The starting design is a 64-residue minibinder with three helices, set against the small ribosomal subunit protein bS6 of Streptococcus sanguinis. All structures and outcomes here are computed, with nothing measured in a laboratory.

Target sequence: MAKYEILYIIRPNIEEEAKNALVARFDSILTDNGATVVESKDWEKRRLAYEIQDFREGLYHIVNVEANDDAALKEFDRLSKINADILRHMIVKLDA

Starting design: MSPEDVREAERMIKDMKKLEARHKREGDPEGTRMARMFIRYLRQRSEFFDLETMRDFYDIVKSQ

Modelled complex:
Amino acid sequence: MAKYEILYIIRPNIEEEAKNALVARFDSILTDNGATVVESKDWEKRRLAYEIQDFREGLYHIVNVEANDDAALKEFDRLSKINADILRHMIVKLDA
Amino acid sequence: MSPEDVREAERMIKDMKKLEARHKREGDPEGTRMARMFIRYLRQRSEFFDLETMRDFYDIVKSQ
Repeated sequence: MAKYEILYIIRPNIEEEAKNALVARFDSILTDNGATVVESKDWEKRRLAYEIQDFREGLYHIVNVEANDDAALKEFDRLSKINADILRHMIVKLDA
Repeated sequence: MSPEDVREAERMIKDMKKLEARHKREGDPEGTRMARMFIRYLRQRSEFFDLETMRDFYDIVKSQ
């Protein structure tokens, strides 16, 4: 069993319901592909100090995941890259 | 990775250790965790590592 941490940054002008649906969808991507989401929470304290894609702030979301392989992380990575509401994402392994 | 890319990553780790210490001192646990997470990203170079993500996140984390 491996532990992973994901940080992703959501465009700041998203409606609250759309943001909640995005987070739920991406949590489901992980669980549907064999992972367990240990923690999924907003970091509502962070803002972008510099402009990224015409935004000066972003909604930071952090997820802690346990999985027996990397299938869920690979699918998360793939779908994050093509989602217009996710500005940036980073995946790290915690048990190295 | 080229020798230049390795050196760049090592410079980034050094910067992030200073930033982590600053966030700790200021009582910013989210900033601390972000810097620590990025150091881990730079050291592990897992299957999710790439140079573009490294450079993008350096700018993001350093701006905090």

The binder's helix 2 lies across the target's strands, helix 3 runs from target R88 toward the target loop around R46 to Y50, and helix 1 stays clear of the interface. Between helices 2 and 3, binder F48 reaches a target helix. Each variant is made from, and compared with, the best design so far, called the parent.

The first variant changes binder E to Y at position 30, R to W at 40, E to F at 47 and I to Q at 60. In the parent, E30 rests on target W43, R40 on target V92 and L94, and I60 on target I9 and R88, while E47 sits near target D70. Predicted affinity is far lower. The complex cannot be modelled reliably, so the loss cannot be traced to any one mutation.

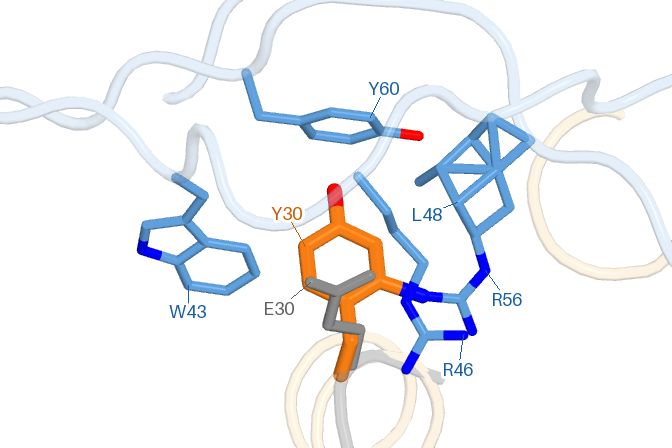
E to Y at position 30, with the old binder overlaid on the new pose, showing the old side chain in gray, the new in orange and target residues, including W43 and Y60, in blue. Here and below, any dashes link polar atoms that lie close in one sampled model; a bond that most other predictions lack is treated as absent in the text.

Next come M to A at position 34, Y to N at 41 and Q to D at 44 in helix 2, with T to N at 53 in helix 3. M34 touches target W43 and Y60, Y41 covers target M90 and V92, Q44 hydrogen-bonds to the backbone of target K93, and T53 grazes target H89. This variant comes out far behind in the prediction. Both asparagines find hydrogen bonds to the target backbone, but A34 no longer reaches Y60, N41 leaves M90 and D44 only brushes K93. The polar gains probably cannot repay the lost packing.

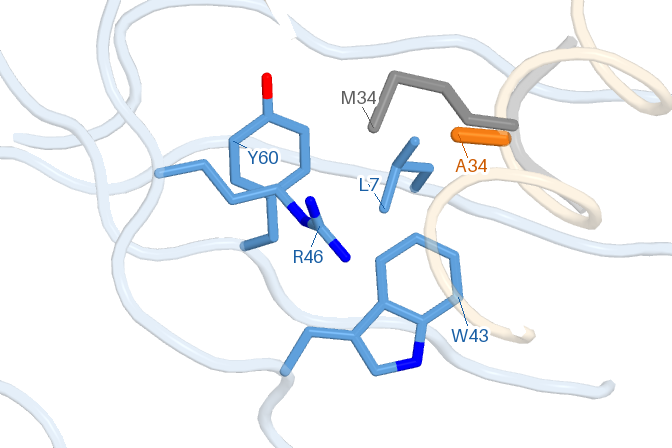
M to A at position 34, beside target L7, W43, R46 and Y60.

In helix 1, E to K at position 20 reverses the charge of a residue with no lasting target contact. Predicted affinity is about the same. The lysine also stays off the target, which likely explains the indifference.

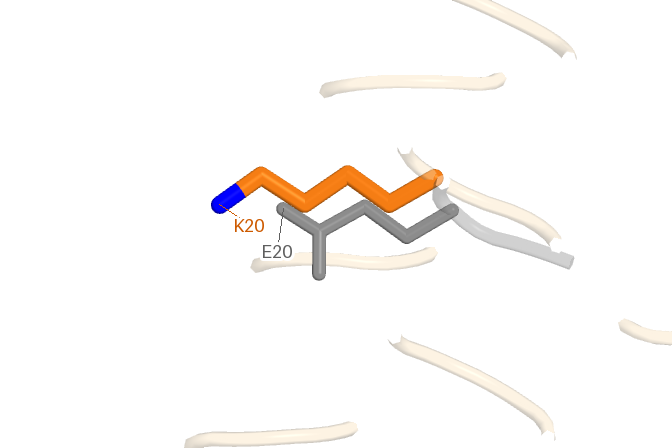
E to K at position 20, with no target residue near enough to show.

Another variant combines E to V at position 30, R to L at 40, F to R at 48 and F to E at 57. E30 meets target W43 and R40 meets target V92 and L94. F48 nestles among target L73, K74, D77 and I91, and F57 lies on target R88, H89 and M90. The design is predicted to bind far more weakly, and its placement is uncertain. Putting charges where two aromatic rings were packed is a plausible cause, though neither change is isolated.

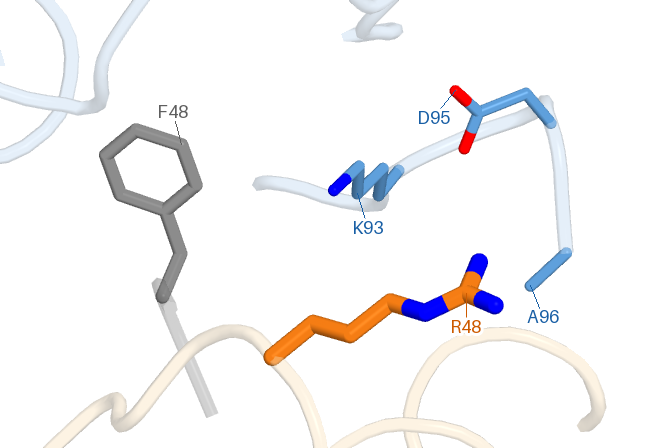
F to R at position 48, with the old binder overlaid on the new pose near target K93, D95 and A96.

F to V at position 48 alters only the loop residue that sits among target L73, K74, D77 and I91. The variant is expected to be a weaker binder. Valine keeps the contacts with L73 and I91 but misses K74 and D77, suggesting it is too short to span the site.

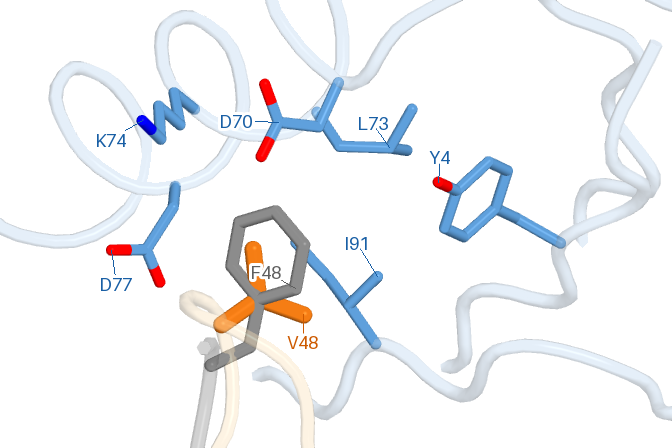
F to V at position 48, among target L73, K74, D77 and I91.

D to E at position 28 is paired with F to S at 57. The loop residue D28 forms a salt bridge with target R46, and F57 in helix 3 covers target R88 through M90. The prediction puts this pair far behind. E28 bridges to target K45 instead, while S57 scarcely reaches M90. Losing the ring's broad surface seems the larger cost, although the moved salt bridge may contribute.

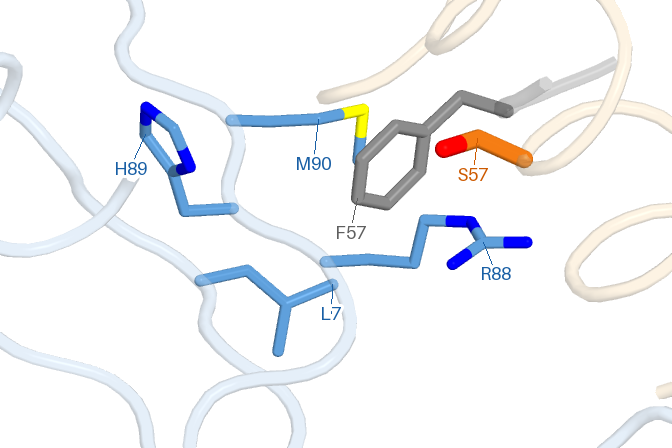
F to S at position 57, beside target L7, R88, H89 and M90.

With F to L at position 48, a different hydrophobic side chain replaces the ring that contacts target L73, K74, D77 and I91. Predicted affinity is lower. Leucine touches the same residues, so the list of partners does not explain the drop. Taken with valine, it suggests that a large, flat ring fills this site better than a branched chain.

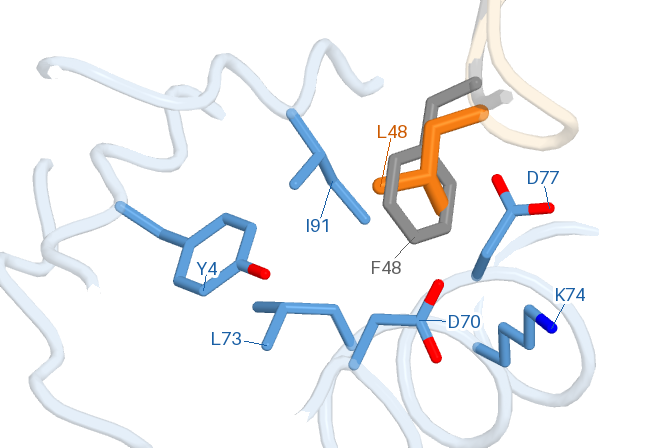
F to L at position 48, among target L73, K74, D77 and I91.

In helix 2, M to I at position 37 accompanies Q to W at 44. M37 spreads over target E5, I6, L7, M90 and V92, and Q44 bonds to the backbone of target K93. The variant is predicted to bind about as well as the parent, which is kept. I37 touches target E5, I62 and V92, while W44 gives up the hydrogen bond and lies against target Y4, V92 and K93. Gains and losses may cancel.

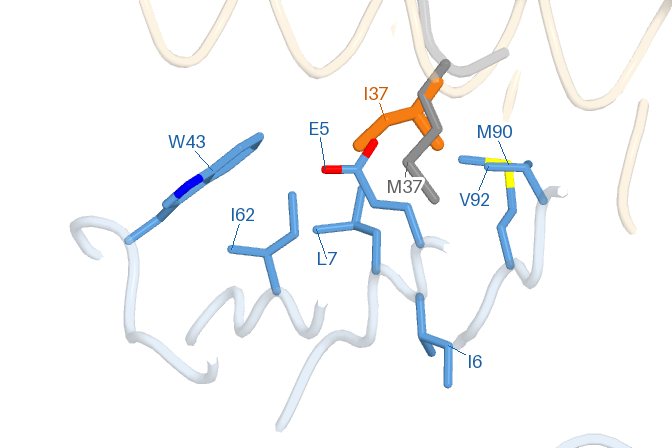
M to I at position 37, with target E5, L7, I62, M90 and V92.

The next variant carries D to E at position 5, R to K at 25, F to L at 38 and F to Y at 57. The first two lie away from the target in helix 1, F38 touches target M90, and F57 lies along target R88 through M90. It is predicted to bind far worse. Y57 keeps those partners and adds a hydrogen bond to the backbone of target L7, while L38 only skims M90. Burying a hydroxyl may be costly, but the contacts do not clearly account for so large a loss.

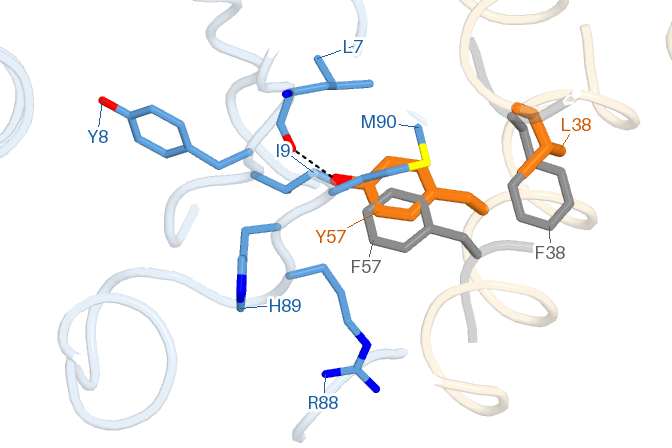
F to Y at position 57 and F to L at 38, near target L7, I9, R88 and M90.

R to V at position 40 shortens a helix 2 residue that lies on target V92 and L94 and hydrogen-bonds to the L94 backbone. Predicted affinity hardly moves. Valine retains only V92, so the arginine's longer reach appears dispensable.

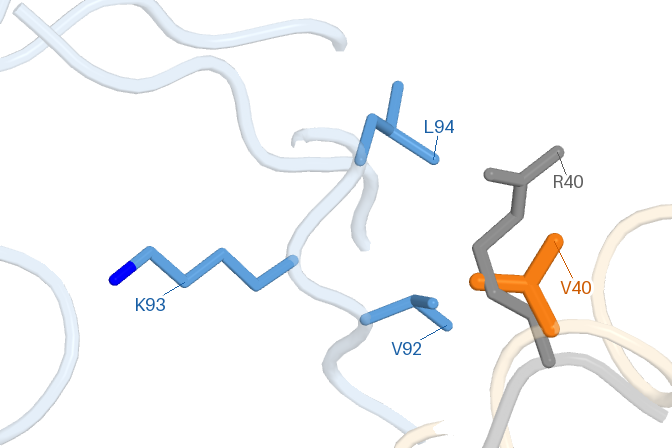
R to V at position 40, beside target V92, K93 and L94.

Helix 2 then takes E to D at position 30, M to F at 37, R to K at 40 and Q to E at 44. On the target, E30 touches W43, M37 the strand surface around L7 and M90, R40 both V92 and L94, and Q44 both K93 and A96. In the prediction this variant probably binds worse. The binder shifts, D30 sits near the like-charged target E44, and binder D28 swaps its salt bridge from target R46 to R47. Repulsion or the rigid bulk of F37 could be responsible.

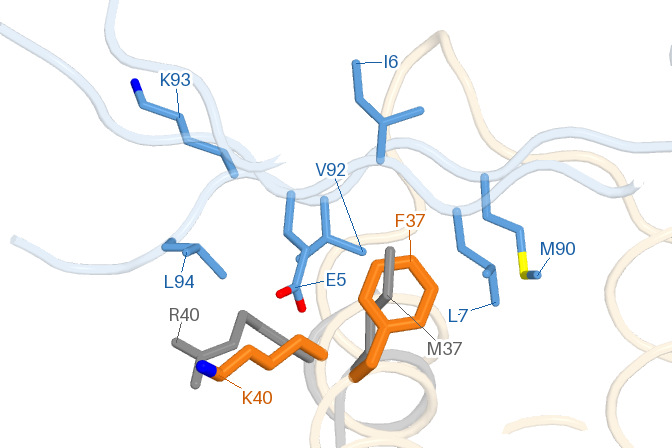
M to F at position 37 and R to K at 40, with target L7, M90, V92 and L94.

Near the end of helix 3, S to V at position 63 changes a residue resting on target A49. The two designs come out about level in the prediction, and the starting design remains the parent. Valine also rests on A49, where extra hydrophobic surface seems to add little.

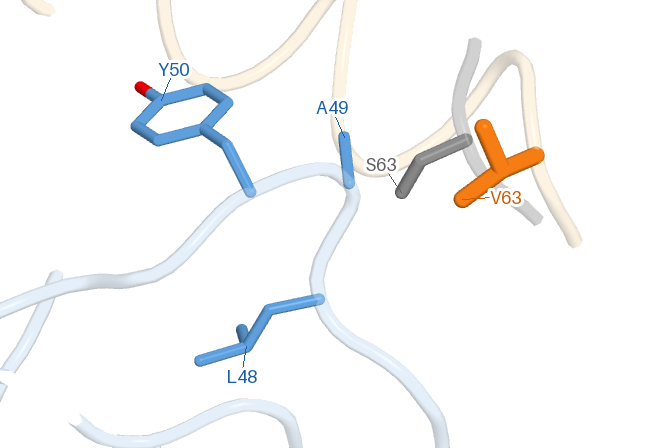
S to V at position 63, beside target L48, A49 and Y50.

G to L at position 31 in helix 2 comes with D to N at 59 in helix 3. G31 is only just in reach of target R46, as D59 is of target Y50. This variant is predicted to bind more tightly and becomes the parent. L31 now lies against R46 and N59 against Y50, while binder E52 gains a salt bridge with target R88. Closer packing along the target loop is the likely benefit, though neither mutation can be credited alone.

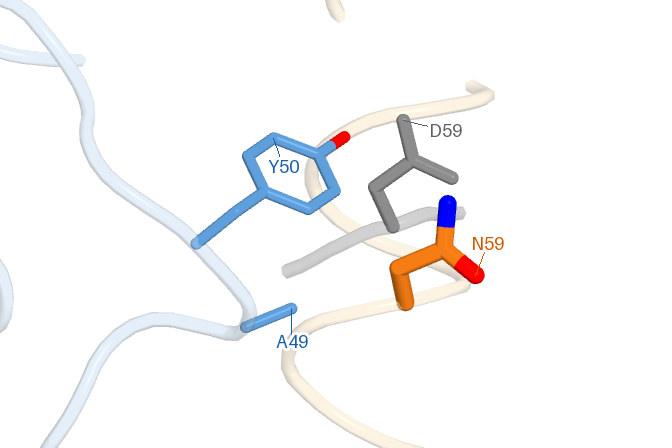
D to N at position 59, beside target A49 and Y50.

This parent receives M to I at position 12, E to Q at 52, M to A at 54 and V to L at 61. Of the old residues, only E52 in helix 3 steadily engages the target, through its salt bridge with R88. Predicted affinity is essentially unchanged, and the set is not kept. Q52 hardly meets R88 and the others stay off the target, so the bridge may be worth little, or its loss may be offset.

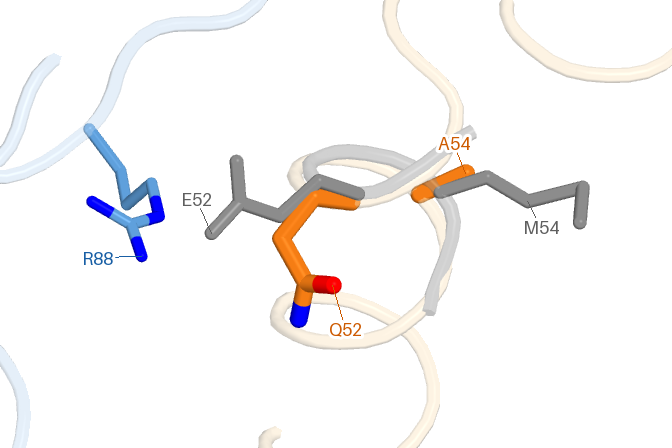
E to Q at position 52 and M to A at 54, with target R88.

A related variant has M to I at position 12, F to L at 38, E to Q at 52 and M to A at 54. In the parent, F38 touches target M90 and E52 pairs with target R88, while neither methionine holds a target contact. It comes out ahead in the prediction, and all four mutations carry forward. L38 still touches M90, and Q52 grazes target Y50, which does not explain the gain. The difference from the previous variant lies in taking L38, keeping V61, or both. L38 also appeared in a variant predicted to be far weaker, so any benefit may depend on its neighbours.

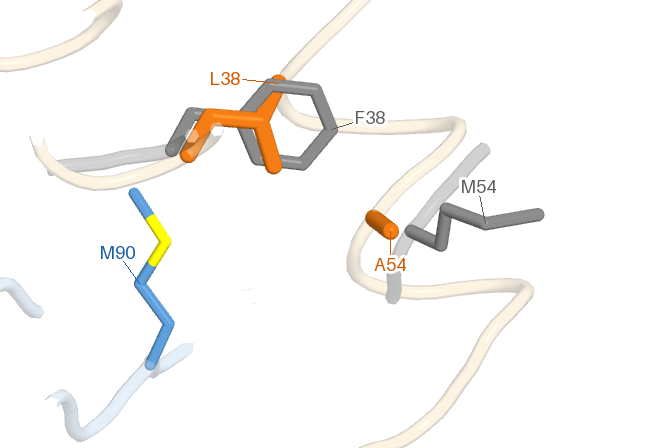
F to L at position 38 and M to A at 54, with target M90.

M to A at position 16 trims a helix 1 residue that has no stable contact with the target. Predicted affinity is slightly higher, and the mutation is kept. A16 is also off the interface, but binder I60 regains contact with target Y60 as binder L38 leaves target M90. A small adjustment among the helices may be the reason.

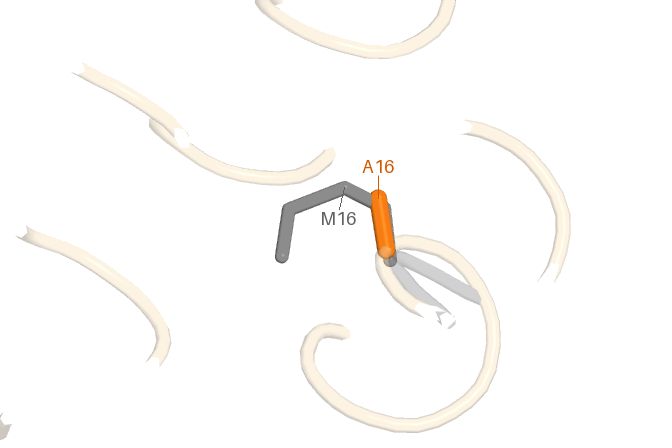
M to A at position 16, with no target residue near enough to show.

This last variant is the best overall and is expected to be a far stronger binder than the start. It carries I12, A16, L31, L38, Q52, A54 and N59.

Final design: MSPEDVREAERIIKDAKKLEARHKREGDPELTRMARMLIRYLRQRSEFFDLQTARDFYNIVKSQ

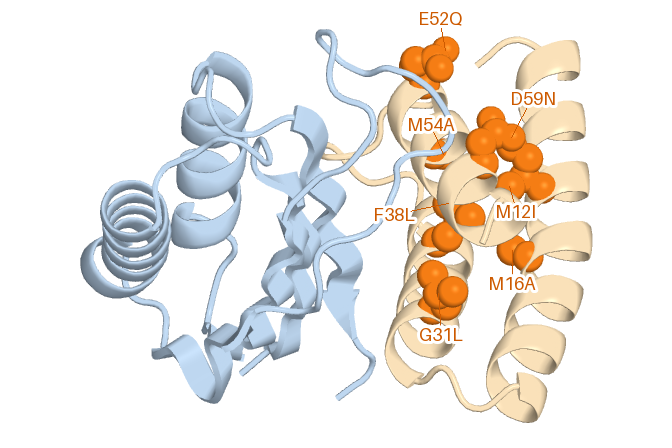
The whole final complex, with the target in pale blue, the binder in pale orange and side chains that differ from the start as orange spheres.

The predictions favor a binder that covers the target's strands with large nonpolar surfaces: M34 on target W43 and Y60, M37 and Y41 on target M90 and V92, and F57 on target L7, I9 and R88 through M90. Phenylalanine at binder position 48 has the most direct support, since valine and leucine each lower predicted affinity on their own. Along the target loop, the predictions favor binder L31 and N59 together, against target R46 and Y50, with N59 also hydrogen-bonding to Y50 in the final model. Around this core, binder D28, R33 and D56 form salt bridges with target R46, E5 and R88, respectively.

Binder positions 20, 40 and 63 tolerate the single mutations tried, and small gains can come from outside the interface, as at position 16. The changes to avoid are shrinking F48 and, on the less direct evidence of combined mutations, making position 57 more polar or putting small side chains at 34 and 41. New hydrogen bonds do not appear to make up for lost packing on this target.